# Editing a nanobody against a gammaproteobacterial sulfurtransferase

The target is a sulfurtransferase from Gammaproteobacteria, possibly a single domain of it: MSNFPYSPKGWTPSRAREVAESQQLTLVADHWNIVEVLQGYFKTHDKTEVNRRELTDALEEKFHSKGGMKYLYQLLPKGPISQGCALAGINNPSGNVDLSFGSVV

The binder starts as this nanobody, numbered sequentially along its chain: QVQLQESGGGLVQAGGSLRLSCAGSGRTDGLDISAWFRQAPGKEREFVSSILSRDGITVYRDSVKGRFTIARDNAANAVYLQMNSLKPEDTAVYYCAARDSALNKDYWGQGTQVTVSS

The predicted pose of the binder on its target:
Amino acid sequence: MSNFPYSPKGWTPSRAREVAESQQLTLVADHWNIVEVLQGYFKTHDKTEVNRRELTDALEEKFHSKGGMKYLYQLLPKGPISQGCALAGINNPSGNVDLSFGSVV
Amino acid sequence: QVQLQESGGGLVQAGGSLRLSCAGSGRTDGLDISAWFRQAPGKEREFVSSILSRDGITVYRDSVKGRFTIARDNAANAVYLQMNSLKPEDTAVYYCAARDSALNKDYWGQGTQVTVSS
């Protein structure tokens, strides 16, 4: 059983299930494999140099035999990087962030 | 459960300064955005400033740019708002807010009163 040795502080599988519920995802084994890949990549790379392309490449390499990005979008329909980072508890390097909480600035 | 508690409000003369603090407690590891809002009597709550925890990017309401500075101390799990050159128009209850974007949840403090006299 995966133990997620590269999980960020405060992350647990229970947190990931909570996130999945809020995003209407039914978690399967490969969602957890995606979490492990993303956590491992962020832990082993300089966070200031991690970008969307590199995360995409890491996931594509892991899931190439199953169809790559096409398969990843089946697992994570709103975006493999966006939803994958949310599940893994890591910052989405290219995500749109509403810094004003929807307010006019 | 996340709890936010503001401090540092008070009465100050126009042109003066105050520093607001917001202490977070509970399950704060998922919070990625911290913000300050304010509400004067009879008015809608309005955005003041925010900061993204991951890289420190900040946004300010135009009327406070150059006068207010938001900062975050991740080790202390605290957010600050340094308010300089205060004007009577800045009089309001100031609220600390935080977002857990992965859960799409917002958390709010109880507010601290700032009163700027002429």

Every structure and outcome here is computed, and none has been confirmed by experiment.

## Design 1: I33Y + A35L

Does predicted binding rise after I33Y + A35L?

Result: No, it falls sharply, so the starting nanobody remains the template, the best design so far.

In the binder's CDR1, I33 rests against target V97, L99 and F101, while A35 also meets F101. The variant has no reliable placement on the target. Both replacements are larger and may crowd this hydrophobic patch, though their effects cannot be separated.

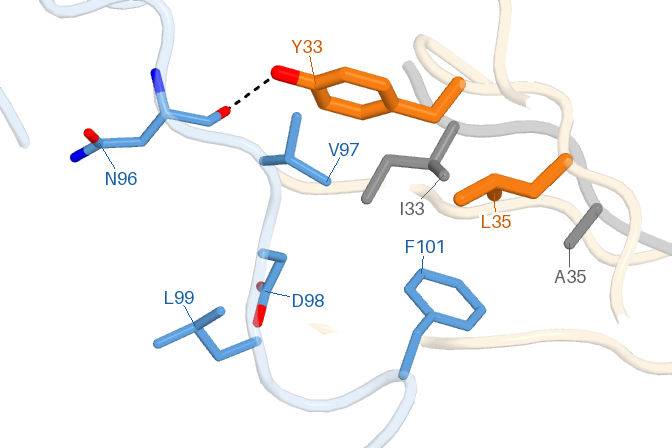
I33Y + A35L near target V97, L99 and F101, with old side chains in gray, new ones in orange and target residues in blue. These views use one predicted model apiece and draw its polar contacts as dashes; the text goes by what most predictions agree on, which may be fewer bonds.

## Design 2: S50R + R99L

Which tag fits the prediction for S50R + R99L: better, worse or tie?

Result: Worse, by a wide margin.

Binder S50, in CDR2, hydrogen-bonds to the backbone of target L99, and binder R99, in CDR3, lies against target F101. After the edits, the pose is uncertain. Arginine may be too long for serine's place, while leucine lacks the flat, charged group that lets arginine pair with aromatic rings. Neither edit is kept.

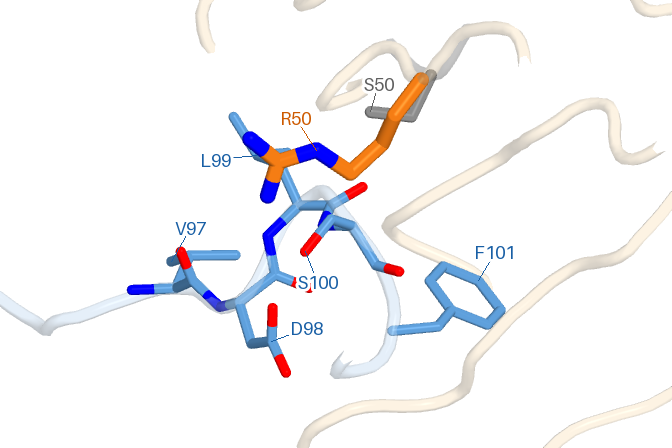
S50R near target L99, S100 and F101, with the variant overlaid on the template's pose.

## Design 3: R27L + D106Q

Is R27L + D106Q predicted to improve binding, or is it a liability?

Result: It's a liability, and the template stays.

Binder R27, in CDR1, forms a salt bridge with E18 on a target helix, and binder D106, in CDR3, touches target F101. No trustworthy pose emerges for the variant. Leucine cannot form that salt bridge, a plausible cost, but the longer, uncharged glutamine could also contribute.

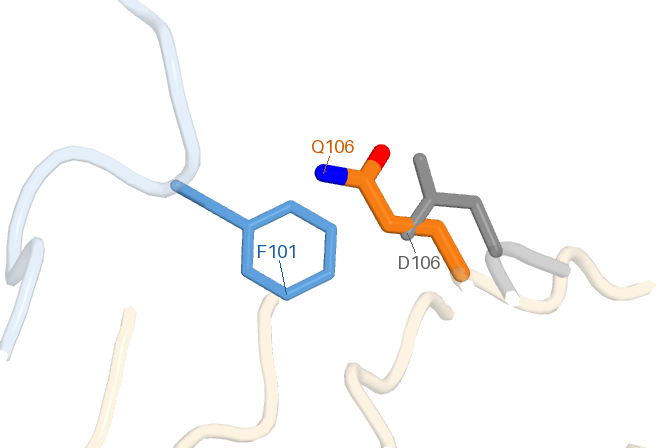
D106Q beside target F101.

## Design 4: R54N + S101V

What happens to predicted binding if we go with R54N + S101V?

Result: It gets much weaker, and both edits are dropped.

Binder R54, in CDR2, leans on target N91 and hydrogen-bonds to the backbone of target N92. Binder S101, in CDR3, makes no consistent contact. The edited nanobody cannot be placed with confidence. Asparagine has less reach than arginine, and the branched valine might reshape CDR3, but the contacts do not settle the cause.

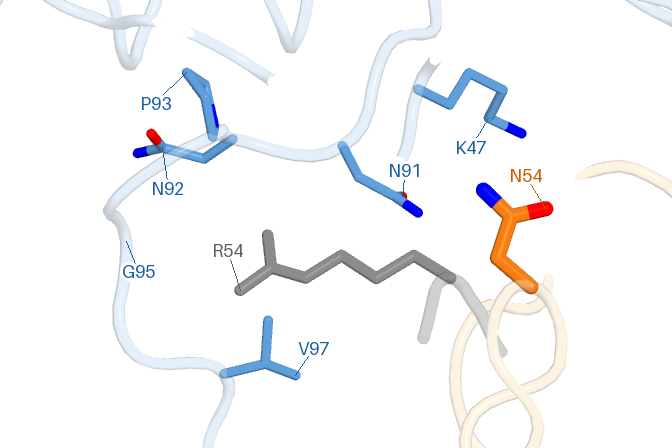
R54N near target N91, N92 and P93.

## Design 5: L52S

Does predicted binding rise after L52S?

Result: No, it drops steeply.

Binder L52, in CDR2, makes a leucine-to-leucine contact with target L99. With serine there, the complex has no dependable arrangement. This edit stands alone, so the loss belongs to position 52: a small polar side chain probably leaves the target's leucine poorly covered. The template keeps L52.

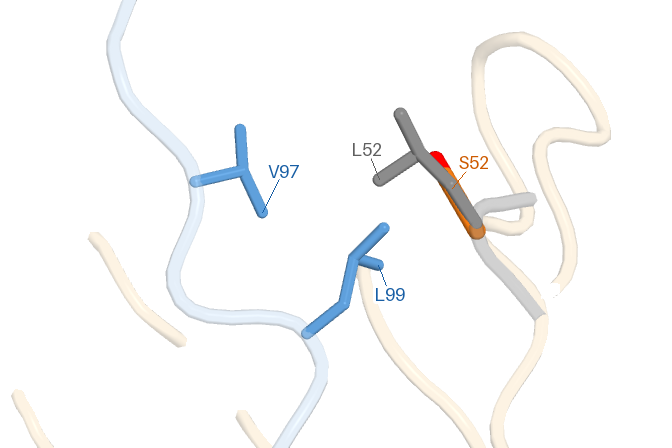
L52S near target V97 and L99, superimposed on the template's pose.

## Design 6: K105R

Would you tag the K105R prediction better, worse or tie?

Result: Tie, so the template is unchanged.

Neither lysine nor arginine at this CDR3 position holds a lasting contact with the target. The edit preserves the positive charge and apparently leaves the interface with little to gain or lose.

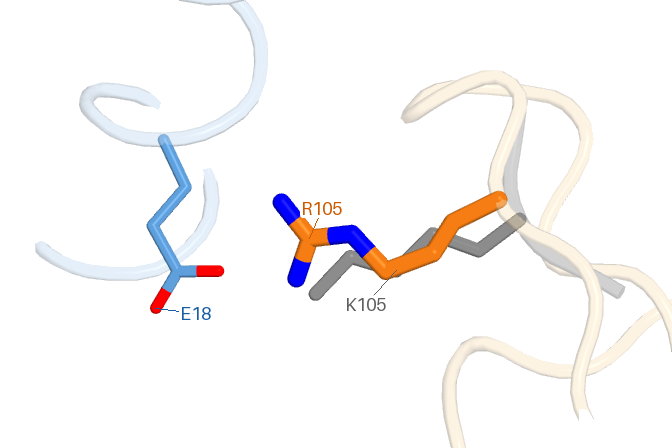
K105R shown with target E18.

## Design 7: G30Y + R99Y

Does G30Y + R99Y improve modelled binding, or is it a liability?

Result: It's a serious liability and is not carried forward.

Binder G30, in CDR1, only grazes target R15, while binder R99 adjoins target F101. The variant's position on the target is unresolved. Since design 2 also replaces R99 and also suffers, losing that arginine is a reasonable suspect. The pair says little about what a ring at position 30 does alone.

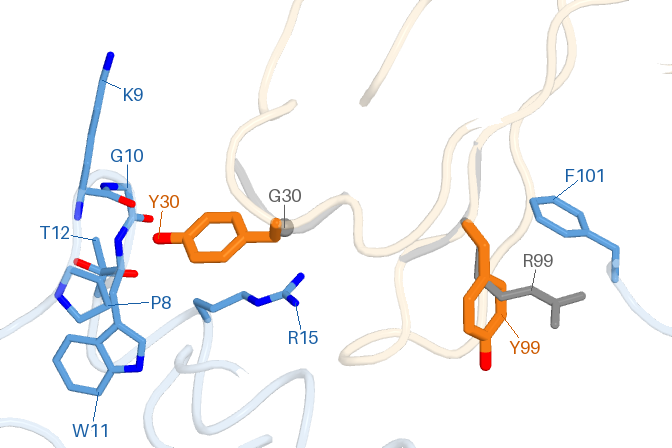
G30Y + R99Y with target G10, W11, R15 and F101, laid over the template's pose.

## Design 8: R54F + R99N

What happens to expected binding with R54F + R99N?

Result: It weakens greatly, and the template stands.

The edits remove the binder arginine beside target N91 and N92 and the one beside target F101, and no convincing pose remains. Phenylalanine's side chain cannot donate a hydrogen bond, and asparagine may be too short to cover F101. Hydrophobic, aromatic and polar replacements for binder R99 have now all accompanied large predicted losses, though always with a second edit.

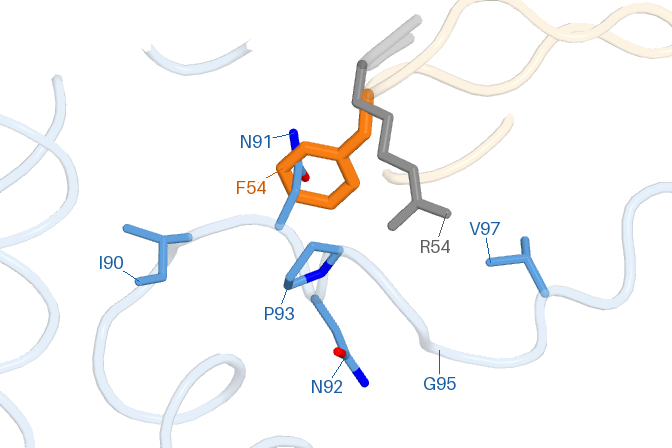
R54F near target N91, N92 and P93, overlaid on the template's pose.

## Design 9: I33E + A98S

Does computed binding rise after I33E + A98S?

Result: No, it falls a long way, and neither edit stays.

Binder I33 sits among target V97, L99 and F101, whereas binder A98, in CDR3, just brushes F101. The variant has no well-defined pose. Glutamate is the likelier problem, because burying a charge among hydrophobic side chains is costly, but a contribution from serine cannot be excluded.

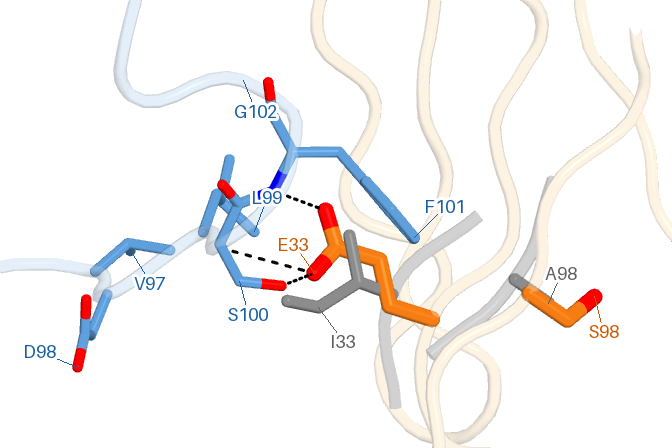
I33E + A98S near target V97, L99 and F101.

## Design 10: I33Y + L52E

Is the prediction for I33Y + L52E better, worse or a tie?

Result: Far worse, so the template holds.

Binder I33 and L52 both help cover target L99, with I33 also reaching V97 and F101. Their replacements leave the docking uncertain. A bulky ring and a negative charge could each disturb this nonpolar surface, consistent with designs 1 and 5.

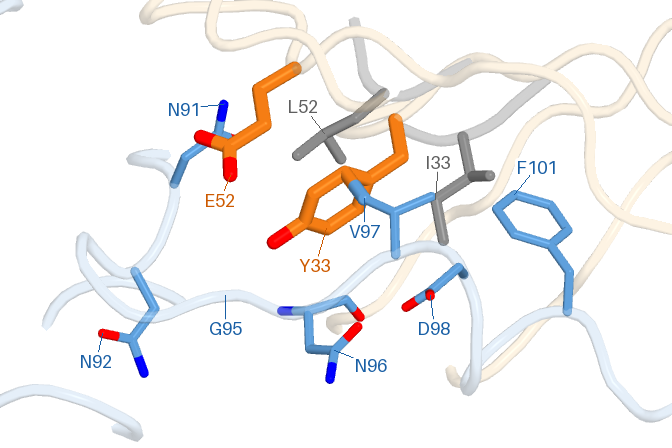
I33Y + L52E near target N91, V97 and F101.

## Design 11: R54H + V59L

Is R54H + V59L expected to improve binding, or is it a liability?

Result: It improves predicted binding, and this design becomes the template.

Both edits lie in CDR2. Binder H54 keeps the contact with target N91 but loses arginine's hydrogen bond to the N92 backbone, so that bond appears dispensable. Binder V59 touches only target L99, whereas L59 extends to S100 and V105 as well. The longer hydrophobic side chain plausibly covers more of the target's C-terminal loop, although neither edit is tested alone.

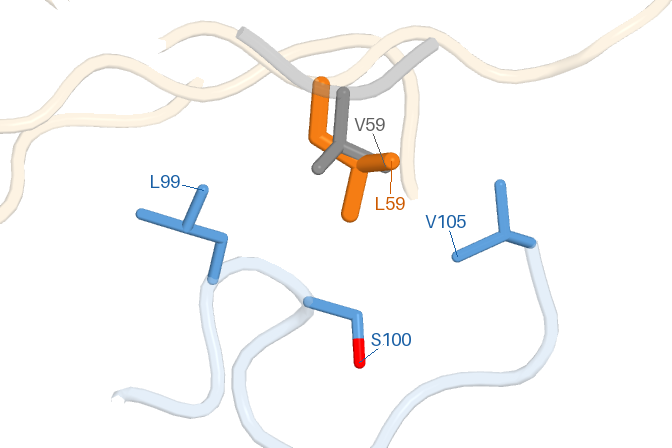
V59L against target L99, S100 and V105.

## Design 12: I33V + L59Q

What happens to predicted binding if we choose I33V + L59Q?

Result: It gets much weaker, so design 11 remains the template.

In this template, binder I33 meets target V97 and F101, and binder L59 spans target L99, S100 and V105. The variant yields no credible pose. Valine may leave a small gap, and glutamine puts a polar amide on a mostly nonpolar surface. Either could account for the loss.

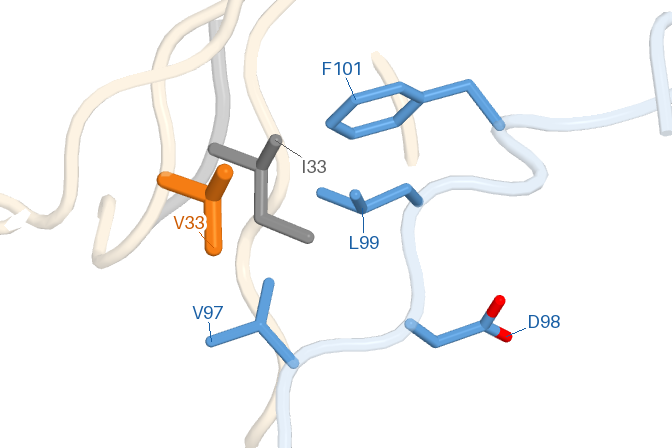
I33V near target V97, L99 and F101.

## Design 13: D100E

Does modelled binding rise after D100E?

Result: No, it falls heavily, and the edit is discarded.

Binder D100, in CDR3, forms a salt bridge with R15 on a target helix. Glutamate keeps the charge, yet the nanobody no longer has a clear placement. Its extra methylene may misalign the acidic group or disturb the loop, which suggests that length matters here as well as charge.

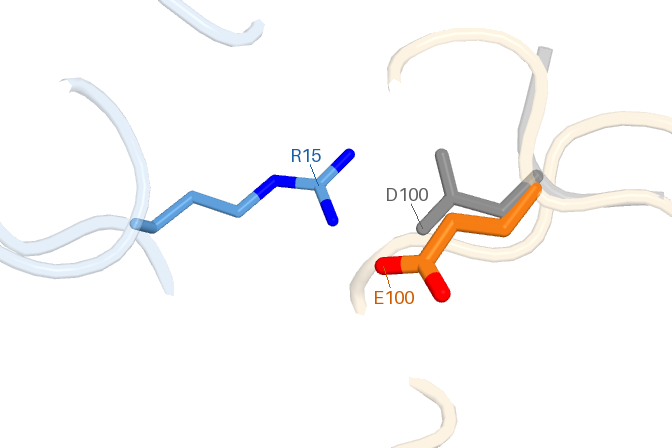
D100E beside target R15, with the variant superimposed on the template's pose.

## Design 14: L52E + D100S

Which tag suits the prediction for L52E + D100S: better, worse or tie?

Result: Much worse, and the template is retained.

Binder L52 loses the hydrophobic side chain that meets target L99, and binder D100 loses the charge that pairs with target R15. The resulting pose is unreliable. Designs 5 and 13 show that each position is sensitive by itself, so both edits may hurt.

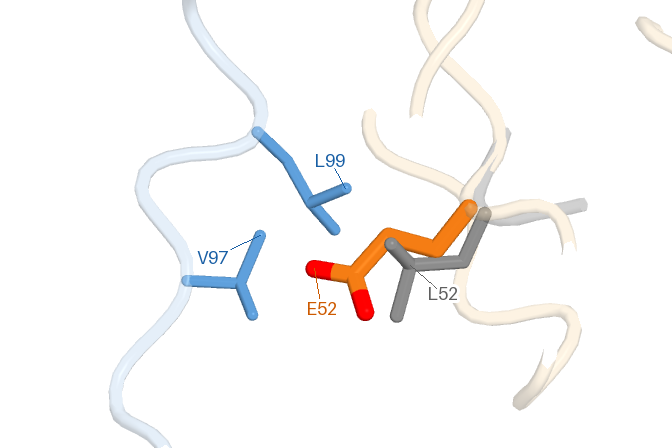
L52E near target V97 and L99, laid over the template's pose.

## Design 15: S50Q

Does S50Q improve computed binding, or is it a liability?

Result: It's a major liability, so serine stays.

In the template, binder S50 nestles against target L99 and hydrogen-bonds to its backbone. Glutamine can form hydrogen bonds too, but no secure pose is found with it. Together with the arginine in design 2, this suggests that the site has room only for a short side chain.

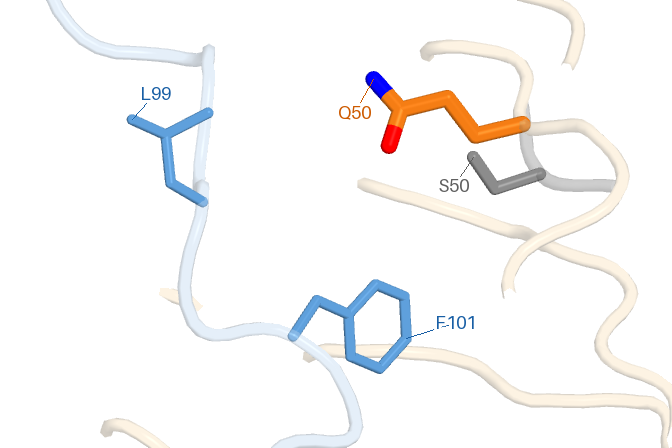
S50Q near target L99 and F101.

## Design 16: L59S + L103Q

What happens to expected binding if we go with L59S + L103Q?

Result: It weakens sharply, and both leucines are kept.

Binder L59 covers target L99, S100 and V105, while binder L103, in CDR3, lies along the target helix at R15, E18 and V19. With both made polar, the binding mode is unclear. Hydrophobic contact is probably lost at two separate sites, in unknown proportions.

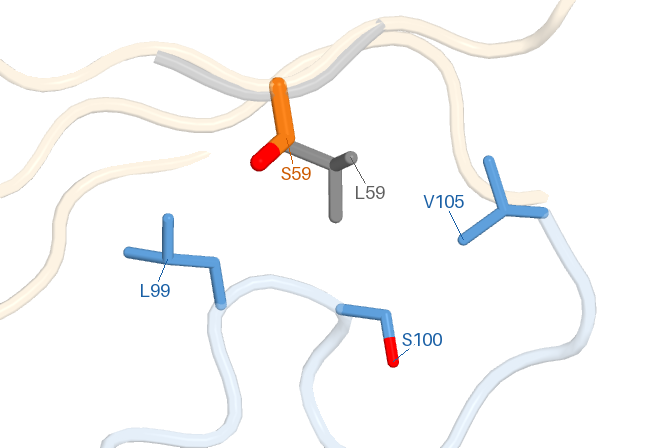
L59S near target L99, S100 and V105, overlaid on the template's pose.

## Design 17: G30F

Does predicted binding rise after G30F?

Result: Yes, it rises, and G30F joins the template.

Where glycine only skims target R15, binder F30 settles against target G10, W11, R15 and G89. Neighboring binder D29 also gains a salt bridge with target K9. The ring appears to fill unused space and may steady CDR1. In hindsight, the loss in design 7 may stem from R99Y or from tyrosine's hydroxyl, rather than from bulk at position 30.

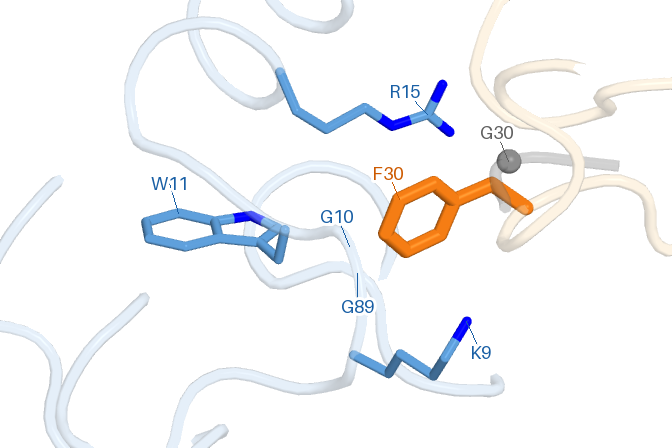
G30F among target K9, G10, W11, R15 and G89.

## Design 18: F30E

Would you tag the F30E prediction better, worse or tie?

Result: Worse, by a large margin, so F30 stays.

Glutamate removes the ring that contacts target G10, W11, R15 and G89, and the pose becomes doubtful. Target K9 and R15 might seem to invite an acid, but the site apparently values a broad nonpolar surface more.

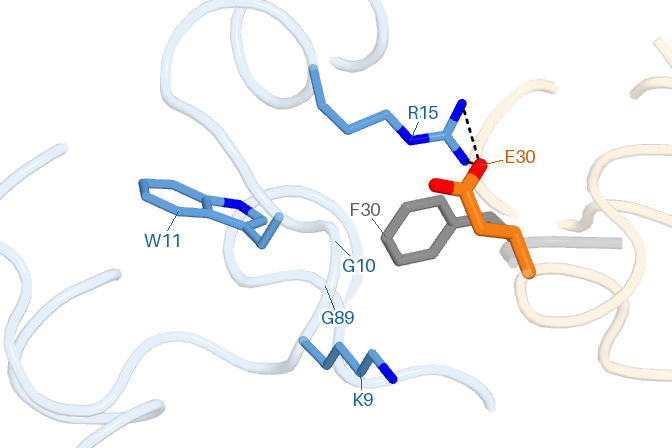
F30E among target K9, G10, W11, R15 and G89.

## The best design

The best is design 17, which carries G30F + R54H + V59L. It is predicted to bind far better than the starting nanobody, although confidence in its modelled interface is only moderate.

Its sequence is: QVQLQESGGGLVQAGGSLRLSCAGSGRTDFLDISAWFRQAPGKEREFVSSILSHDGITLYRDSVKGRFTIARDNAANAVYLQMNSLKPEDTAVYYCAARDSALNKDYWGQGTQVTVSS

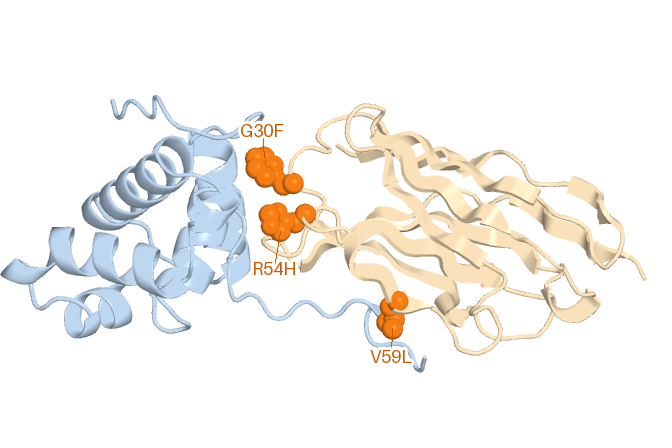
The whole final complex, with the target in pale blue, the binder in pale orange and the side chains that differ from the start as orange spheres.

## What this target wants from a binder

The predictions favor close, largely hydrophobic coverage of the target's C-terminal loop, around V97, L99, F101 and V105. On the binder, that means isoleucine at 33, leucines at 52 and 59, and a small serine at 50 to bond with the target's backbone. Binder A35, R99, D106 and framework F37 surround target F101, and framework F47 meets target S100, S103 and V105. The framework residues are untested, and the evidence for positions 33, 35, 59, 99 and 106 comes only from paired edits.

Around the target's R15 helix and the loop before it, the predictions favor phenylalanine at binder position 30 and aspartate at 100, paired with R15. The best design also has binder R27 bridging to target E18, D29 bridging to target K9, and A102 and L103 lying against target V19. Histidine at binder position 54 is compatible with target N91.

The predictions disfavor polar or charged replacements for the binder's hydrophobic contacts, longer side chains at 50, and probably resizing I33 or replacing R99. Even a charge-preserving edit such as D100E can be costly. The one isolated predicted gain comes from filling spare room with a nonpolar ring while leaving the established contacts in place.